We start with an antibody Fv modelled against a resolvase/invertase-type recombinase catalytic domain protein from Bacillota, with its loops resting mainly on the target's helices. Every structure and binding outcome we discuss is computed, not measured.

The target: MEKYGYIRVSTKDQNPERQSAAFEKYGIRSENVYLDKASGKNFERPAYQKMLKMVKKGDVITIKSIDRLGRNYGEILDQWRFITKDLSAGIEVLDIIILFI

The starting design: VH: EVQLVESGGGLVQPGGSLRLSCAASGFTSGIYFTHWVRQAPGKGLEWVAYIFSGASSTSYADSVKGRFTISADTSKNTAYLQMNSLRAEDTAVYYCARWELPEPTPSSKNDLALEQYWGQGTLVTVSS VL: DIQMTQSPSSLSASVGDRVTITCRASQSIKKYLAWYQQKPGKAPKLLIYSANILESGVPSRFSGSRSGTDFTLTISSLQPEDFATYYCQQEYDNHFTFGQGTKVEIK

The two are predicted to dock like this:
């Protein structure tokens, strides 16, 4: 079982280190953290796609918030289904986990 | 058995405040969206807001942005809608609804679809 | 904002009739459209999501289709229990806009 972290920052996101520190504290190795930068209308996610190619059955993907999976409700649901059903991997959302702990 | 129950509706004067609650029971997943949807008397449905479980991922309709705040206490399995600066046009039945993200199972063809649960609604009347 | 325009606003039909309700989005929403049924005094009930996928427990006489930004709900043979108001809802952006509704009355 491998744990992966996915970070997506905007041009105004000033806290990528906070997400990386949270992932390390959560037990995710730095080589398993994938980062994309979004700007304006550019929504390409090459690191996300690269991470998905590495993910195997039983692995876990950790993200800070649900909106890292897509720009809208439909894309988020499509990606949730793909990861959990097609890849048979887990998703953990830090914003949910931190609130419970 | 899954159940959503809204409460906190009532009569309030313009400019007043109310807090609606949506208490959930019988759910086993912690991964879901909670929505508020309202319906003015004799009118159609209007989406108001959502929150993803208890996270900071929220969205609001333009008609309520800045006046309404959606929140959740996941330890109590309850979502809230704080309504401030109420206006007559906010008069409506307010429904809470939950969009579940259930884990897939081999026995259900529809496990990947969002299961939707709705409460019975609670009436908010804003009038002098 | 994405606007959803339903037509007709109301219709009357007999049991056994084929009923068609349309919904047009003001911009592309891809497949992310849902159809709801609401009876007086009740919460809405999901019928169809992702334009054409039937929710569990919904009778097969209900169907949905999409052509570009035009979406159609069809009831192939209207039943007495289908008296209701029907709404479309886009689920493409984070604002989840409803159409204004179509009231279906049984003759």
């Amino acid at each position: 079982m491998e744990k992966y972290g996915y970070i997506r920052v905007s041009t105004k996101d000033q806290n990528p280190e906070r997400q990386s520190a949270a992932f390390e504290k959560y037990g995710i190795r730095s080589e398993n953290v994938y980062l994309d930068k979004a700007s304006g209308k550019n929504f390409e996610r090459p690191a996300y796609q690269k991470m998905l190619k590495m993910v195997k059955k039983g692995d876990v993907i950790t993200i800070k918030s649900i909106d890292r999976l897509g720009r809208n409700y439909g894309e988020i649901l499509d990606q949730w289904r793909f990861i959990t059903k097609d890849l048979s991997a887990g998703i953990e959302v830090l914003d949910i986990i931190i609130l419970f702990i | 058995e899954v159940q959503l129950v809204e409460s906190g509706g009532g009569l309030v004067q313009p400019g007043g405040s109310l807090r609606l609650s949506c208490a959930a029971s019988g759910f086993t997943s912690g991964i879901y969206f909670t929505h508020w949807v309202r319906q003015a008397p004799g009118k159609g449905l209007e989406w108001v807001a959502y929150i993803f479980s208890g996270a900071s991922s929220t969205s609001y309709a333009d008609s309520v942005k800045g006046r309404f705040t959606i929140s959740a206490d996941t330890s109590k399995n309850t979502a809230y809608l704080q309504m401030n600066s109420l206006r007559a046009e906010d008069t409506a039945v307010y429904y809470c609804a939950r969009w579940e993200l259930p884990e897939p199972t081999p026995s259900s063809k529809n496990d990947l679809a969002l299961e939707q649960y709705w409460g019975q609604g609670t009436l908010v009347t804003v009038s002098s | 904002d994405i606007q959803m325009t339903q037509s007709p606003s109301s219709l009357s039909a007999s049991v056994g009739d084929r009923v068609t309700i349309t919904c047009r989005a003001s911009q592309s929403i891809k497949k992310y459209l849902a159809w709801y049924q609401q009876k007086p005094g009740k919460a809405p009930k999901l019928l169809i999501y992702s334009a054409n996928i039937l929710e569990s427990g919904v009778p097969s006489r209900f169907s949905g289709s999409r052509s570009g930004t035009d979406f159609t709900l069809t009831i192939s043979s209207l039943q007495p229990e289908d008296f209701a108001t029907y709404y479309c809802q886009q689920e493409y952006d984070n604002h989840f806009t409803f159409g204004q509704g179509t009231k279906v009355e049984i003759k």

Numbering is sequential along each chain. Binder residues carry VH or VL, and all others belong to the target.

At the outset, VH F33, VH W99, VL E91 and VL F96 gather around Y73. VH I31 and VH L101 lie against W80, while VH F52 covers the hydrophobic patch of I66, V93 and I96. VL K31 forms a salt bridge with D78, and VL Y32 hydrogen-bonds to the same aspartate. Each step modifies the best design so far, which we call the reference.

When VH L114W and VL Y32N are introduced, predicted binding is greatly weakened. VH L114 has no stable contact, but VL Y32 rests on G74 and D78. The variant cannot be placed reliably, so either the missing ring or the added tryptophan could be responsible.

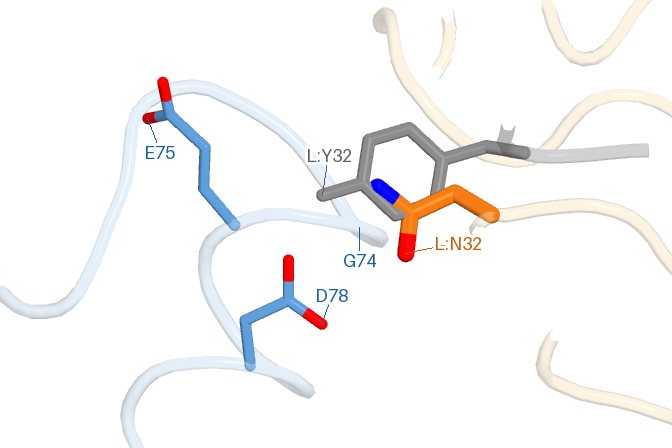
VL Y32N beside G74, E75 and D78, with the old side chain gray, the new one orange and target residues blue. Here and below, any dashes link polar atoms that lie close in one sampled model; the description keeps to bonds found in a majority of the models.

Next, VH F52M, VH S57L and VH L101I together are predicted to impair binding. In the reference, VH F52 covers the hydrophobic patch, VH S57 grazes I66 and VH L101 meets W80. The replacements are all nonpolar, yet no dependable pose emerges. Shape may matter as much as hydrophobicity, though we cannot single out one substitution.

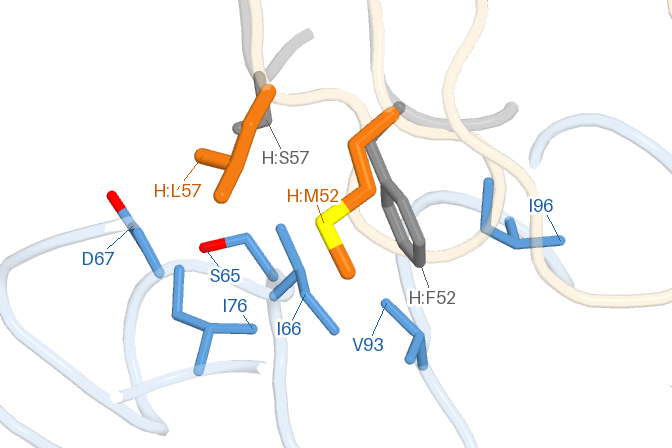
VH F52M and VH S57L, superposed on the reference pose, near S65, I66, D67, I76, V93 and I96.

As a variant of the reference, VL K30R is predicted to bind about equally well. Both lysine and arginine only brush E75, so we exchange one positive charge for another at the periphery. VL Y92 loses contact with N72, at no evident cost.

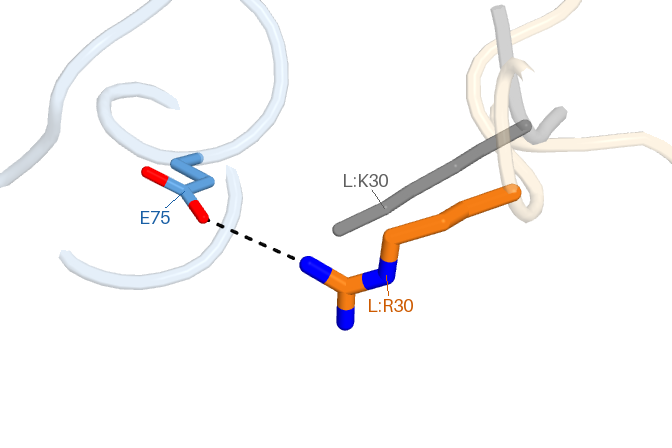
VL K30R beside E75.

With VH L112F and VL Y92R, predicted binding is likely on a par with the reference. The leucine lies on K85, whereas the phenylalanine just reaches R81. The arginine replaces packing on N72 with a backbone hydrogen bond, but brings positive charge close to R71. Gains and losses seem to cancel.

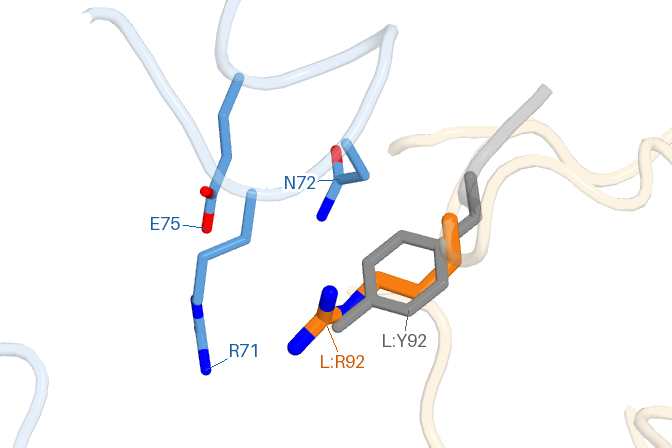
VL Y92R with R71, N72 and E75.

When VH L101Y goes in alone, modelled binding falls sharply. The leucine sits against W80, and with tyrosine there is no reliable pose. A rigid ring with a polar tip may be too much for this nonpolar space.

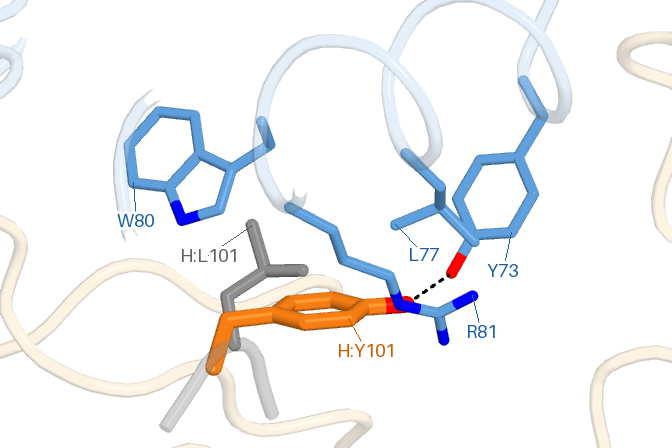
VH L101Y among Y73, L77, W80 and R81.

Pairing VH I31L with VH L101Y is expected to impair binding. Both original residues touch W80, and again the complex is uncertain. Reshaping the neighboring side chain does not appear to make room for the tyrosine.

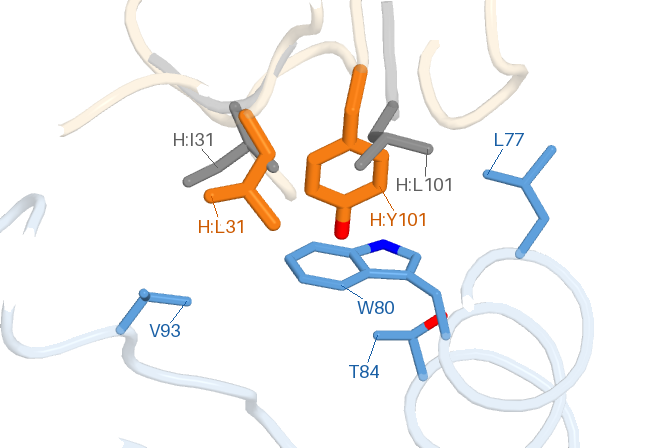
VH L101Y and VH I31L, superposed on the reference pose, near L77, W80, T84 and V93.

VH S108P is a stronger predicted binder, and it becomes the reference. The serine has no lasting contact, but with proline the backbone hydrogen-bonds to K85, as does that of VH D111. VH P106 also settles on S88 and A89, although VH T74 leaves F100. Proline restricts the backbone, so it may hold CDR-H3 in a shape that suits the target.

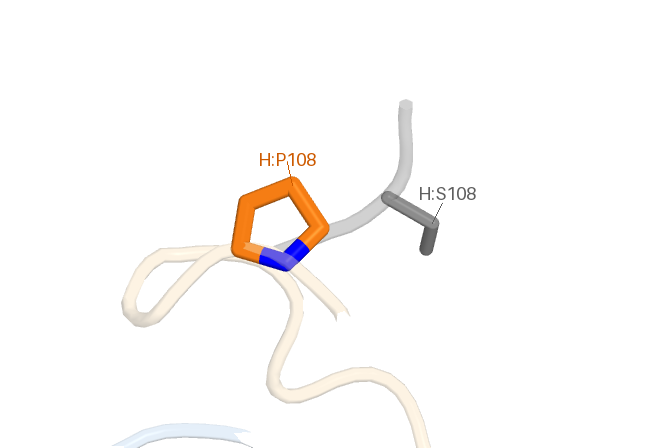
VH S108P, with the earlier binder superposed on the variant's pose and no target residue close enough to draw.

For VH L101F, predicted binding is likely worse than that of the reference. The leucine touches I66 and W80; phenylalanine touches L77 and W80, and VH P102 loses its backbone hydrogen bond to W80. Since tyrosine also fares poorly, ring bulk looks like a problem even without the hydroxyl.

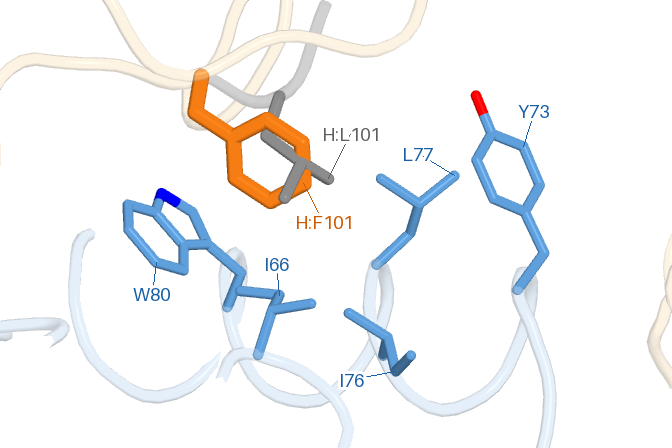
VH L101F among I66, Y73, I76, L77 and W80.

When we introduce VH P108G and VL E91P, predicted binding weakens. Glycine gives up the bond to K85, while the VL proline still meets Y73 as the glutamate does. The pose moves, parting VH W99 from Y73 and VH P102 from W80. A looser CDR-H3 is plausible, but the new proline could also distort CDR-L3.

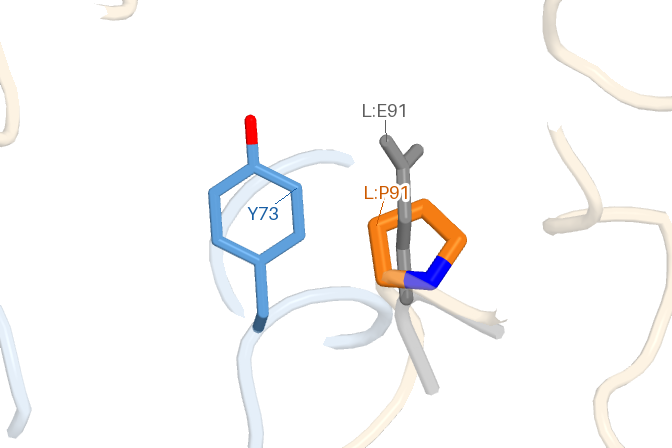
VL E91P beside Y73, with the earlier binder superposed on the variant's pose.

VH P106D with VL N94S probably makes no difference to predicted binding. The aspartate trades proline's packing on S88 and A89 for a salt bridge with K57. The serine drops asparagine's hydrogen bonds to the backbone of R71 and Y73. The new charge pair may simply offset those losses.

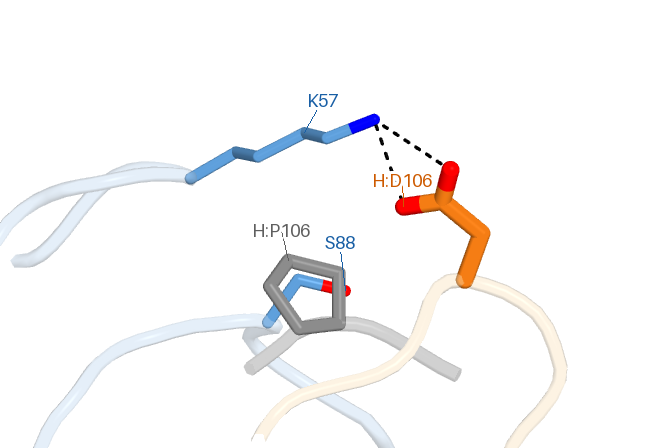
VH P106D with K57 and S88, the earlier binder superposed on the variant's pose.

The variant carrying VH S29F and VH P106L is expected to bind more weakly. Phenylalanine reaches F100, where serine has no regular partner. Leucine, however, leaves S88 and A89 and only skims V60 and G90, and CDR-H3 loses backbone bonds to I91 and K85. The aromatic contact apparently cannot make up for this.

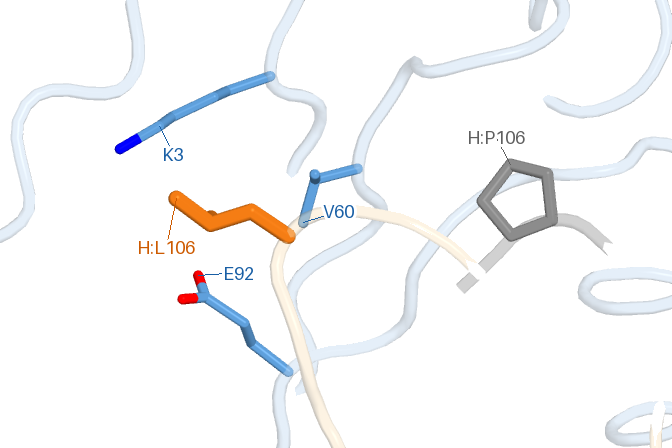
VH P106L near K3, V60 and E92, with the earlier binder superposed on the variant's pose.

For VL Y32G, the binding prediction is likely poorer. In this reference, the tyrosine lies across G74 and E75 and hydrogen-bonds to D78. Glycine has no side chain for either job, and the pose becomes uncertain. Because the substitution stands alone, we learn that this side chain matters.

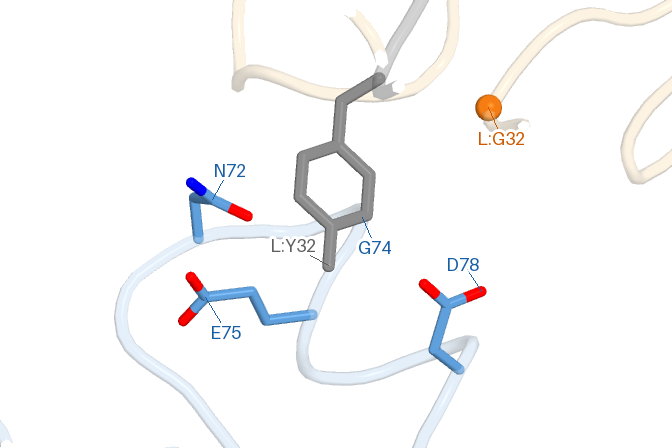
VL Y32G with N72, G74, E75 and D78.

When VH D111N and VL E91M are introduced, predicted binding is essentially unchanged. The backbone bond from VH 111 to K85 fades to a glancing contact, while methionine meets Y73 just as glutamate does. That contact seems not to require a charge.

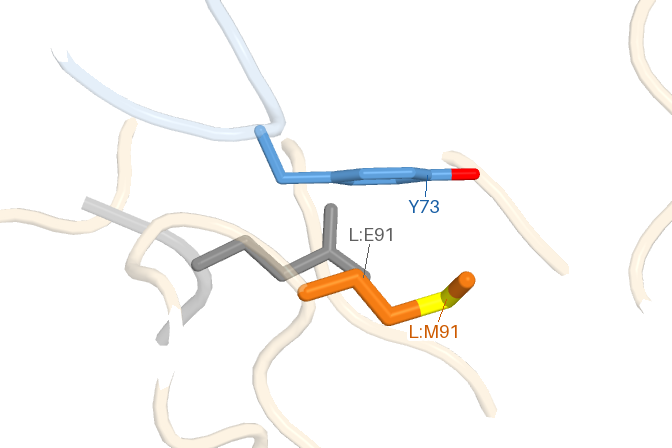
VL E91M beside Y73.

VH E103G with VL D93S is predicted to improve binding, and we carry both forward. The glutamate only grazes W80 and T84, and the aspartate N72; afterwards, glycine brushes I91 and serine has no stable contact. But the pose adjusts. VH W99 leaves Y73, VH H35 packs against it and hydrogen-bonds to it, and VH F33 reaches L77. The benefit may be indirect, and we cannot divide it between the substitutions.

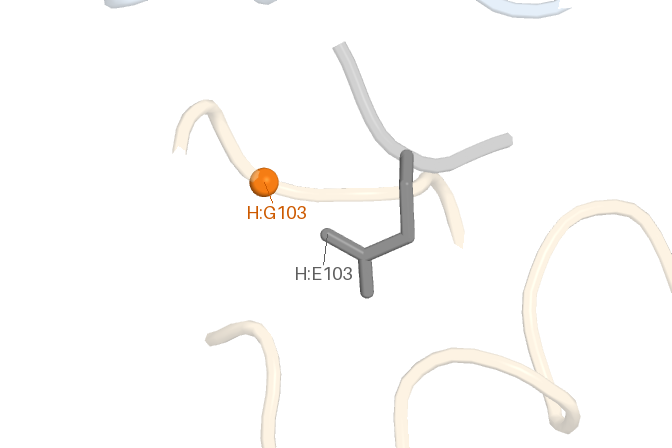
VH E103G, with the earlier binder superposed on the variant's pose and no target residue close enough to draw.

VH S53L with VL Y32S gives a far weaker predicted binder. At VH 53, both side chains touch I96. At VL 32, serine loses tyrosine's packing and its bond to D78, keeping only a faint contact with G74. The binder shifts, and VH H35 lets go of Y73. Given the result for VL Y32G, the missing ring is our main suspect.

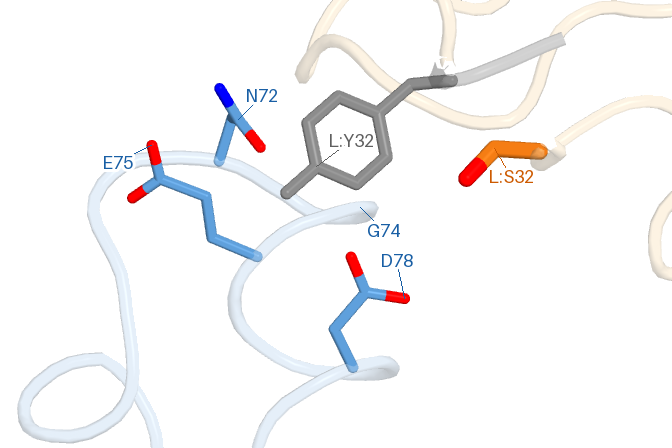
VL Y32S with N72, G74, E75 and D78.

With VH I31N and VL Y32H, predicted binding is likely better, so this pair enters the reference. Asparagine stays against W80, as isoleucine does. Histidine gives up packing on E75 and D78, but still rests on G74, keeps the D78 hydrogen bond and adds one to the G74 backbone. The pose shifts, bringing VH P104 onto S88 and A89. A compact polar ring seems to suit this helix, though the pair shares the credit.

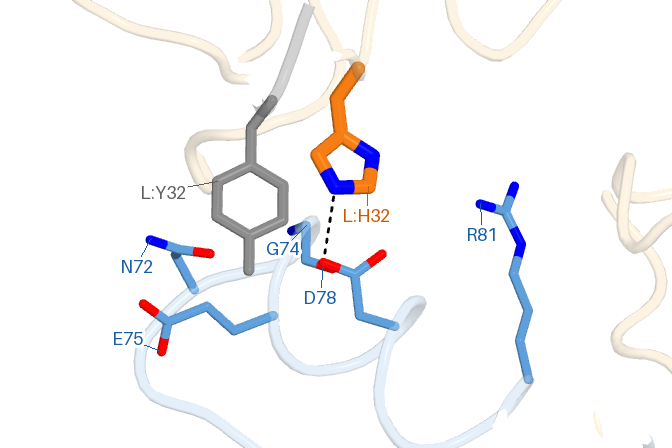
VL Y32H with N72, G74, E75, D78 and R81.

When VH G30K, VH A113D and VL F96L are introduced, predicted binding improves, and we keep all three. Glycine hardly reaches I96, whereas lysine lies against I96 and F100, presumably through its hydrocarbon stem. Aspartate turns alanine's marginal contact with R81 into packing and a salt bridge. Leucine preserves phenylalanine's contact with Y73, and VH T74 returns to F100. The new contacts could explain the gain, but none of the substitutions is tested alone.

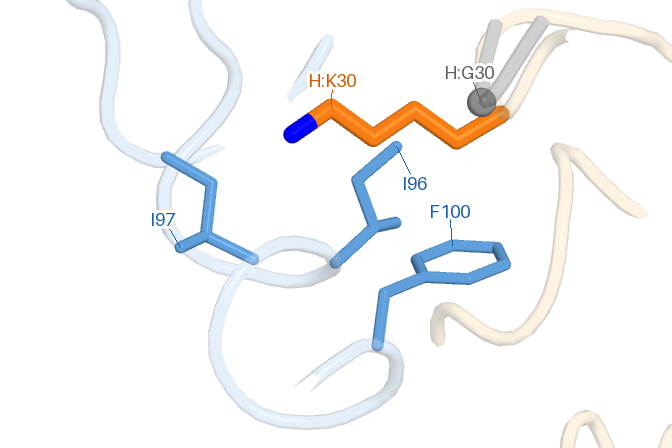
VH G30K with I96, I97 and F100.

That gives us the best design overall, confidently modelled and predicted to bind far better than the start. It carries G30K, I31N, E103G, S108P and A113D in VH, and Y32H, D93S and F96L in VL.

Its sequence: VH: EVQLVESGGGLVQPGGSLRLSCAASGFTSKNYFTHWVRQAPGKGLEWVAYIFSGASSTSYADSVKGRFTISADTSKNTAYLQMNSLRAEDTAVYYCARWELPGPTPSPKNDLDLEQYWGQGTLVTVSS VL: DIQMTQSPSSLSASVGDRVTITCRASQSIKKHLAWYQQKPGKAPKLLIYSANILESGVPSRFSGSRSGTDFTLTISSLQPEDFATYYCQQEYSNHLTFGQGTKVEIK

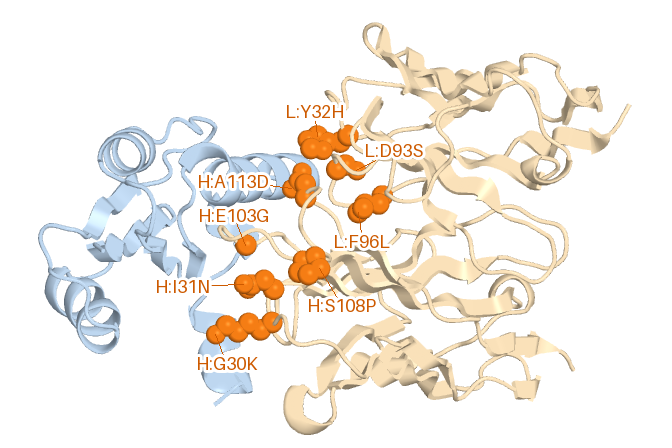
The whole final complex, with the target pale blue, the binder pale orange and side chains that differ from the start as orange spheres.

So what does this target want? The predictions favor enclosing Y73 with aromatic and aliphatic side chains, including VH F33, VH Y50, VH W99 and VL L96, with a hydrogen bond from VH H35. They favor leucine at VH 101 against W80, and a ring at VL 32 that can rest on G74 and hydrogen-bond to D78.

Around that core, the best model covers I66, V93, I96 and F100 with VH F52 and the long side chain of VH K30. It matches charges along the helix, with VL K30 and VL K31 facing D78 and VH D113 facing R81. Proline at VH 108 is favored, probably for shaping the loop that runs past K85, S88 and A89.

What the predictions discourage is phenylalanine or tyrosine at VH 101, a small residue without a ring at VL 32, and added hydrophobic contacts that come at the expense of CDR-H3's backbone hydrogen bonds.